Side-chain replacements in a minibinder against a Nocardia DUF2795 protein

The target was a DUF2795 domain-containing protein from Nocardia, possibly a single domain of it.

Target sequence: MAGQTNPIQIEKYLGGVNYPVGRDVLVATAKKHSAPPAVIKVLEELPASETFDGPVQVSEATGPLT

Starting binder sequence: LSERDAREIGILMAQLVEAAGVEDDIDVGNIVSVFAYLLRRNSPEEVKRMAREVVGDAPPDVERFKELLRAYIRNYEKPREFAEAVLRAVGQ

The two are predicted to dock like this:
Amino acid sequence: MAGQTNPIQIEKYLGGVNYPVGRDVLVATAKKHSAPPAVIKVLEELPASETFDGPVQVSEATGPLT
Amino acid sequence: LSERDAREIGILMAQLVEAAGVEDDIDVGNIVSVFAYLLRRNSPEEVKRMAREVVGDAPPDVERFKELLRAYIRNYEKPREFAEAVLRAVGQ
Repeated sequence: MAGQTNPIQIEKYLGGVNYPVGRDVLVATAKKHSAPPAVIKVLEELPASETFDGPVQVSEATGPLT
Repeated sequence: LSERDAREIGILMAQLVEAAGVEDDIDVGNIVSVFAYLLRRNSPEEVKRMAREVVGDAPPDVERFKELLRAYIRNYEKPREFAEAVLRAVGQ
């Protein structure tokens, strides 16, 4: 489906993350890796106060909006 | 998960390793975890389609991927079964 968040696309730009991490680390990492604006926007919509224990938790937080 | 599906997914994972600039077994583990998560919720064909949208057609360094996956399996015992099936399918 067009416009759906693809967890693999997000993971592509999150190499080097040492979980657990917060949203700001995810955003900074994705920007460092030149992630597309759509990926950055999805990550910026994550709760700023939440800690993510791994890429599955990030995928769950970004994916279910579809 | 069929041996053919595991091989095709393994090649796609190797391509993602190259695209993402993965350099260590921890990062390979993150990729393994995302693929395992998606396979619990989606058919192998859907997971392959999602991966193909991201990785392109460039040939991957399968040997480097295998080395990283072996290191992951050696150091992290879960989820081990999926990682071992992928490693076997792409040729140990």

Nothing was measured experimentally; all structures and binding effects are computational predictions.

The first trial made the binder replacements L16Y+A20S+M50E. L16 had rested against target I8 and K12, A20 against K12, and M50 against target N6 and P7. The predicted effect on binding was unfavorable. Y16 added hydrogen bonds to the backbone of I8 and K12, but S20 only grazed K12, E50 kept just a hydrogen bond to N6, and binder V54 lost K12. The added polar contacts apparently did not repay the lost packing, and the starting design remained the parent sequence.

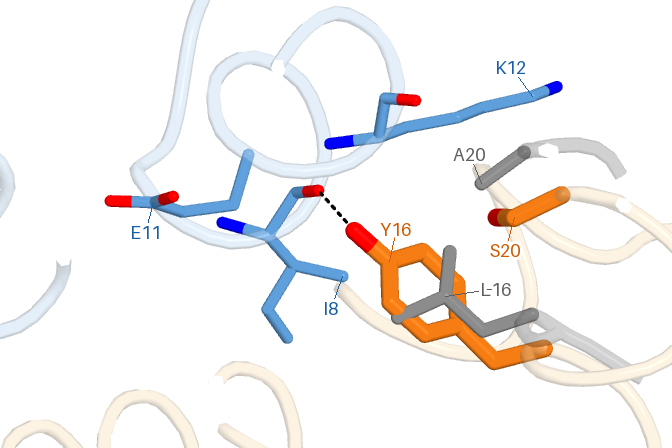
L16Y and A20S near target I8, E11 and K12, with old side chains gray, new ones orange and target residues blue. These views use one predicted model apiece and draw its polar contacts as dashes; some don't hold up in repeat predictions, and the text doesn't count them.

The second trial was A20V+Y37K+V54P. A20 had touched target K12, Y37 had covered target V56, S59 and E60, and V54 had met I8, Q9 and K12. The modelled variant was seemingly a much weaker binder, with no reliable placement on the target. Removing the aromatic ring or putting proline into the third helix could each have been responsible.

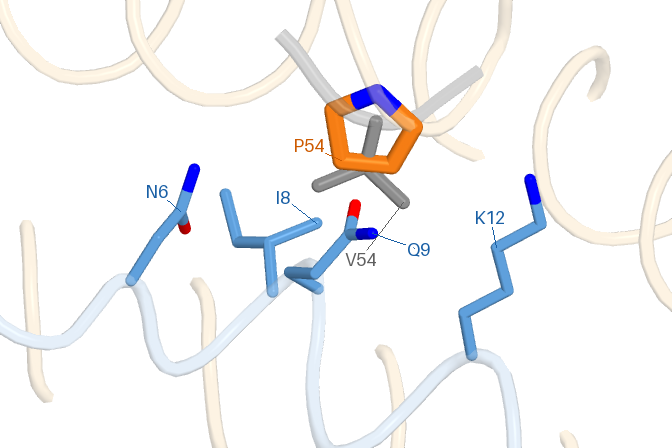
V54P beside target N6, I8, Q9 and K12.

The third trial combined A20W+D27N+V34D+F35Y. A20 had contacted target K12, D27 the loop at target G15 and G16, V34 target P7, E11 and P55, and F35 target I8. Predicted binding deteriorated sharply, and no dependable complex emerged. An aspartate between two target prolines and a glutamate was a plausible cause, though it was not tested alone.

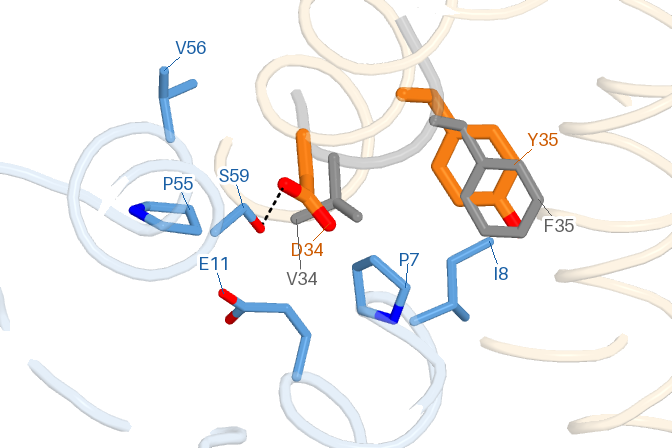
V34D and F35Y with target P7, I8, E11, P55, V56 and S59.

The fourth trial introduced R4E+M13I+A19V+I26R. A19 had brushed target K12, while the other residues had no lasting contact with the target. The computed effect on binding was positive, and the variant became the parent sequence. V19 settled against K12 and R26 hydrogen-bonded to target N18, although binder L38 lost target P7 and V54 lost its backbone hydrogen bond to K12. Valine may have better covered the hydrocarbon stem of the lysine, but the credit belonged to the group.

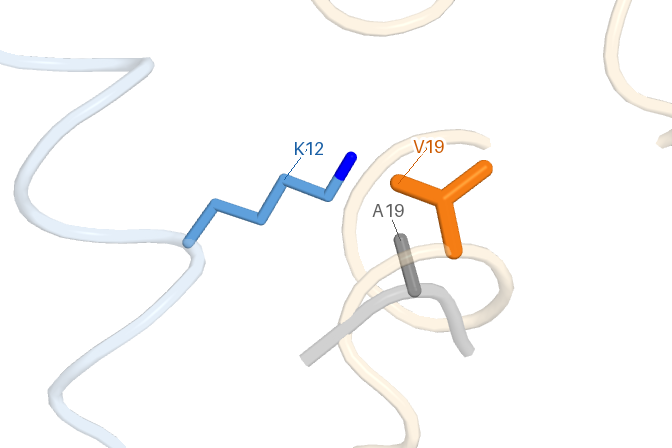
A19V next to target K12.

The fifth trial, D25E+E67A+V90L, changed residues that did not engage the target. The binder's predicted hold was neither tighter nor looser. The new side chains also stayed clear of the target, which probably explained the result, and the parent sequence was retained.

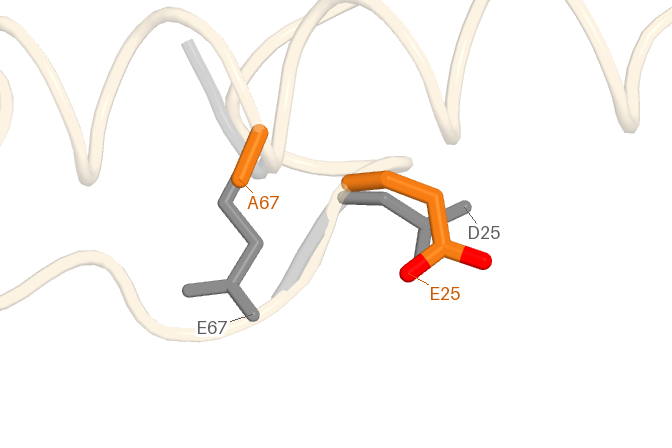
D25E and E67A, with no target residue near enough to be drawn.

The sixth trial was D27N+I31Y+S33P+F35H. D27 had lain against target G15 and hydrogen-bonded to the G16 backbone, I31 had skimmed target E11, S33 had skimmed P55 and V56, and F35 had touched I8. The replacements seemed to leave predicted affinity lower. Y31 reached E11 and K12, hydrogen-bonding to the latter's backbone, and H35 still met I8, but N27 lost the bond to G16 and binder A20 lost K12. The loosened loop contact, or proline within the second helix, may have outweighed the gains.

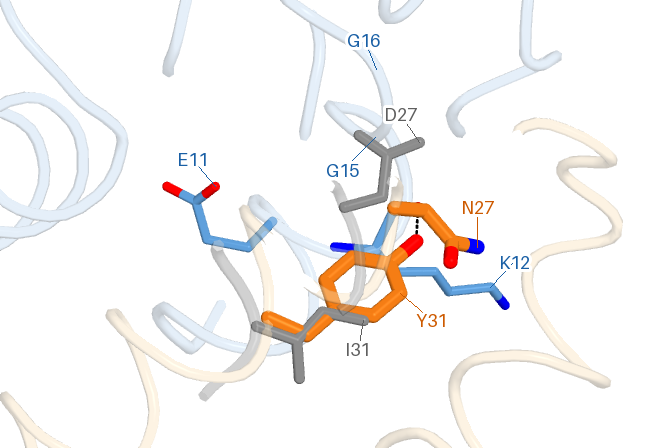
I31Y and D27N near target E11, K12, G15 and G16.

The seventh trial made Y37F+R41A+M50F+E53G. Y37 had covered target V56, S59 and E60, R41 had hydrogen-bonded to target T66, M50 had met N6 and P7, and E53 had lightly touched N6. The predicted effect was strongly unfavorable, and the binder could not be placed with confidence. Lost polar groups, a rigid ring at position 50 and a helix-weakening glycine were all possible causes.

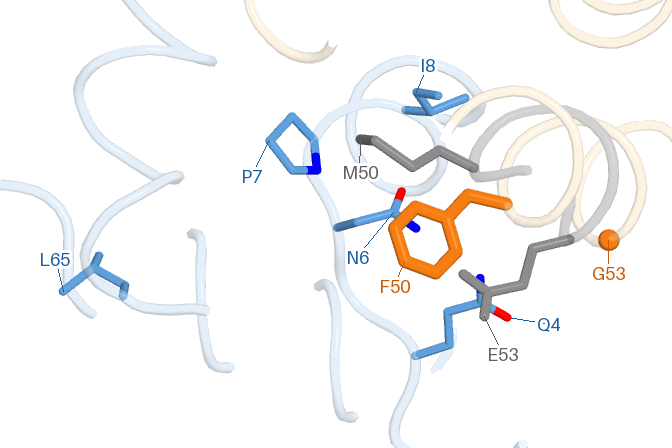
M50F and E53G with target Q4, N6, P7, I8 and L65.

The eighth trial combined D25E+V54A+V90L+G91E. Only V54 had been in contact, with target I8, Q9 and K12. The modelled variant was seemingly a stronger binder and became the parent sequence. A54 kept I8 and Q9 and restored the backbone hydrogen bond to K12, while binder L38 regained target P7. The smaller side chain may have let the third helix seat better. D25E and V90L had appeared in the neutral fifth trial, pointing toward V54A or G91E without separating them.

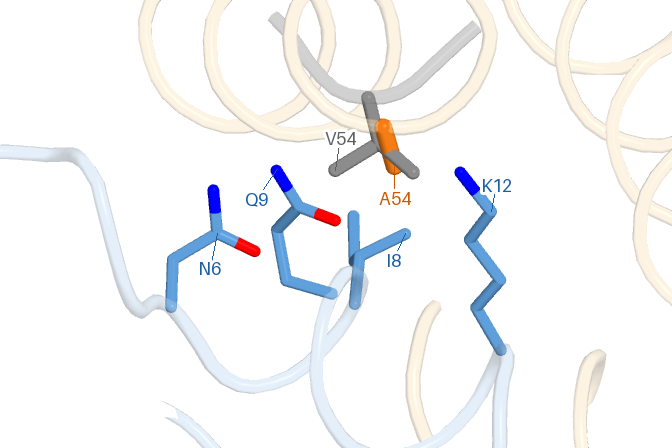
V54A beside target N6, I8, Q9 and K12.

The ninth trial was A6L+R41K+A85R. None of these residues, including R41 by this stage, touched the target consistently. Predicted binding improved over the parent sequence, and all three replacements were carried forward. The new residues made no persistent contacts either, so the interface did not explain the gain.

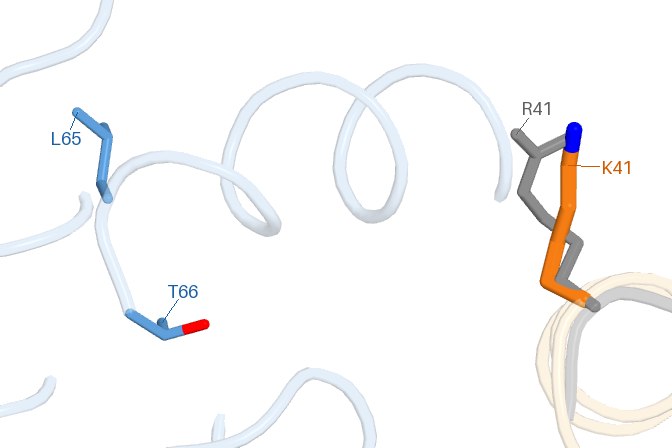
R41K near target L65 and T66.

The tenth trial made the single replacement N30D, where the asparagine had rested on target P55. The computed effect on binding was positive, and D30 joined the parent sequence. It kept the P55 contact but placed a negative charge near target E11, which would ordinarily be repulsive. The gain belonged to this replacement, yet the contacts did not account for it.

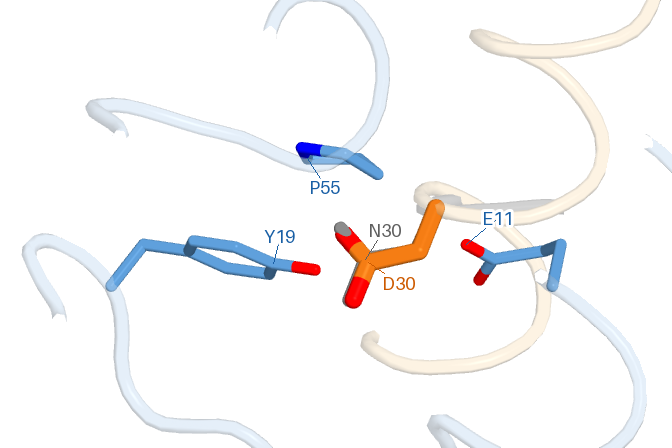
N30D with target E11, Y19 and P55.

The eleventh trial was A51P, at a third-helix residue that had only grazed target I8. The predicted hold became far looser, and no trustworthy binding arrangement was found. Proline lacks the amide hydrogen needed for helical hydrogen bonding, so it probably distorted the segment carrying binder M50 and A54.

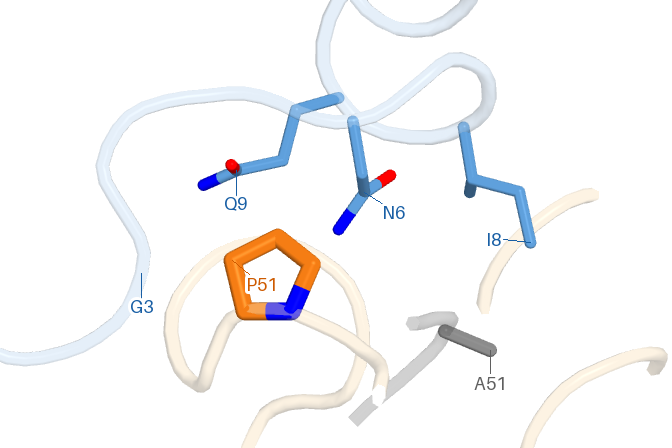
A51P, laid onto the earlier design's pose, near target G3, N6, I8 and Q9.

The twelfth trial, F35M, replaced a ring that lay against target I8. It appeared to leave predicted affinity about where it was, and F35 was retained. M35 also met I8, as now did binder L16. A flexible nonpolar side chain could apparently do the work of the ring here.

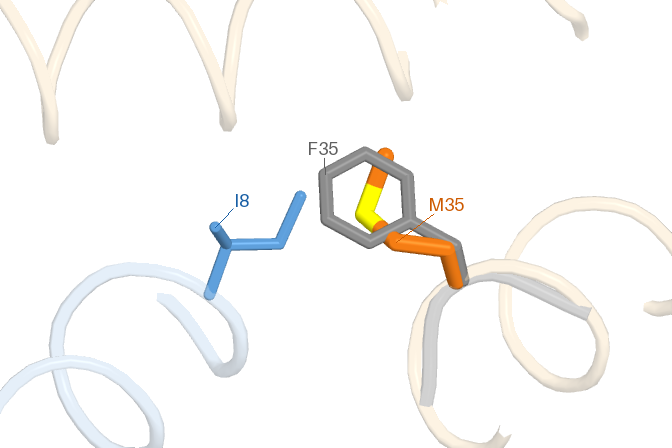
F35M next to target I8.

The thirteenth trial introduced A20Y+I31N+S33W+A54L. A20 had touched target K12, I31 and S33 had brushed target E11 and V56 respectively, and A54 had met I8, Q9 and K12. The predicted effect was strongly unfavorable. Y20 extended to target Y13, N31 met K12, W33 lay on V56 and L54 reached N6, but the backbone hydrogen bond from position 54 to K12 disappeared, as did binder V19's contact with K12. The added bulk may have shifted the helices out of a close fit.

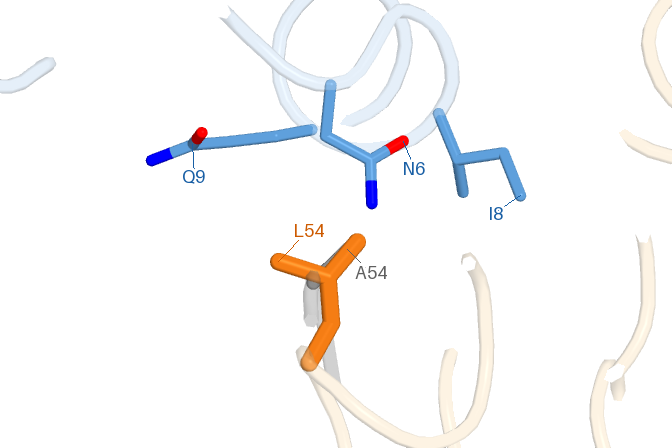
A54L beside target N6, I8 and Q9.

The fourteenth trial tested A54E alone. The alanine had nestled against target I8 and Q9, with its backbone hydrogen-bonded to K12. The modelled variant was seemingly a much weaker binder. E54 preserved those contacts and added a salt bridge to K12, while binder M50 shifted from target I8 to P7. Fitting a larger, charged group beside I8, partly stripped of water, probably cost more than the ion pair returned.

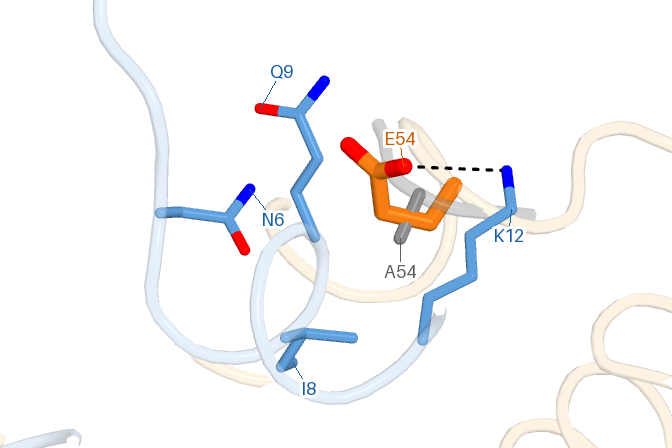
A54E with target N6, I8, Q9 and K12.

The fifteenth trial was D27A+D30A+F35L. D27 had engaged target G15 and G16, D30 had sat on P55 near E11, and F35 had touched I8. Predicted binding deteriorated greatly. A30 and L35 kept the contacts with P55 and I8, but A27 lost the loop altogether. That loss was a likely contributor, although the trial also removed the aspartate favored at position 30.

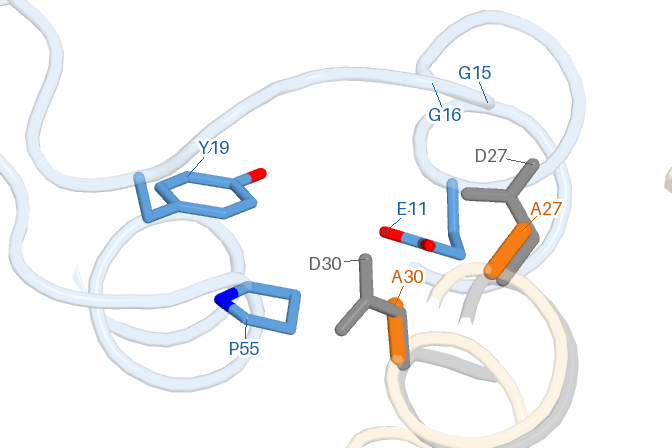
D30A and D27A near target E11, G15, G16, Y19 and P55.

The sixteenth trial combined V19D+S33D+L38Y+A54V. V19 had lain against target K12, S33 had skimmed V56, L38 had covered P7 and I8, and A54 had met I8, Q9 and K12. The computed effect was strongly negative. D19 hardly reached K12, and D33 remained at the edge of V56. Y38 hydrogen-bonded to the backbone of target S59, but both it and V54 lost I8. Reduced nonpolar cover of I8 and K12 offered a reasonable explanation.

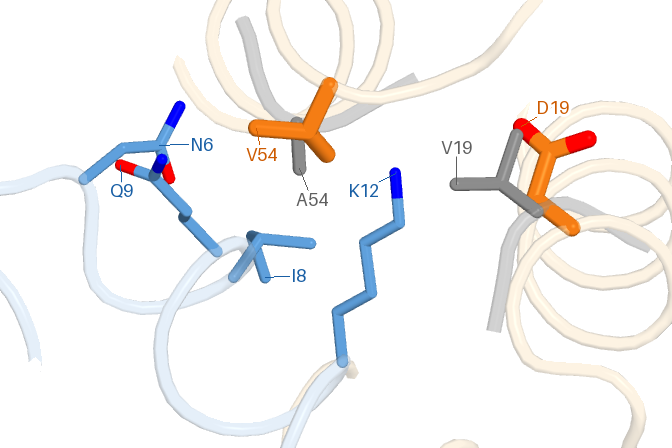
A54V and V19D with target N6, I8, Q9 and K12.

The seventeenth trial was R26Q, at an arginine that by now only brushed target N18. The predicted hold was neither tighter nor looser, and R26 was retained. Q26 made similarly faint contact with target V17 and N18, suggesting that the arginine contributed little.

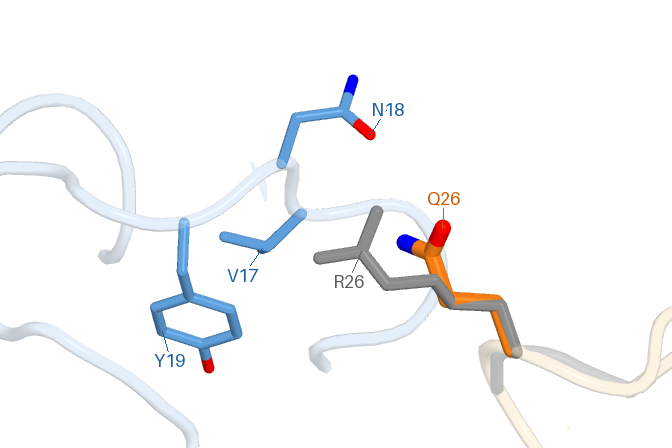
R26Q near target V17, N18 and Y19.

The best design overall was the parent sequence established in the tenth trial, carrying R4E+A6L+M13I+A19V+D25E+I26R+N30D+R41K+V54A+A85R+V90L+G91E. Its interface was modelled with confidence, and it was predicted to bind far better than the starting design.

Final binder sequence: LSEEDLREIGILIAQLVEVAGVEDERDVGDIVSVFAYLLRKNSPEEVKRMAREAVGDAPPDVERFKELLRAYIRNYEKPREFAERVLRALEQ

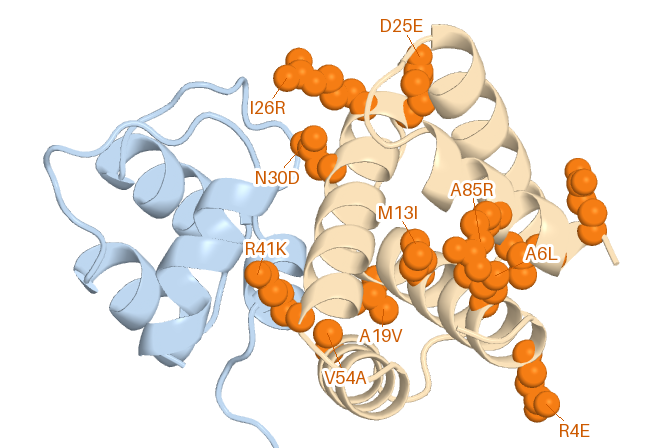
The whole final complex, with the target pale blue, the binder pale orange and side chains that differ from the start as orange spheres.

The predictions favored close nonpolar cover of target P7, I8 and K12. Binder L16, V19 and A20 lay along K12, while F35, L38, M50 and A54 surrounded I8, with methionine an acceptable alternative at position 35. Position 54 fared best as a small residue whose backbone hydrogen-bonded to K12. On the neighboring surface, the favored design kept nonpolar V34 against target E11 and P55, and aromatic Y37 across V56, S59 and E60, although neither was varied alone. Its polar contacts included D27 to the target G16 backbone and E53 to target N6, and aspartate was preferred to asparagine at position 30 despite the nearby E11.

The clearest things to avoid, according to the predictions, were proline at binder position 51 and glutamate at position 54. Combinations that put other prolines into the contacting helices, enlarged residue 20, or replaced D27 or Y37 also fared poorly. An added hydrogen bond or salt bridge was no assurance of better predicted binding when the existing fit was disturbed.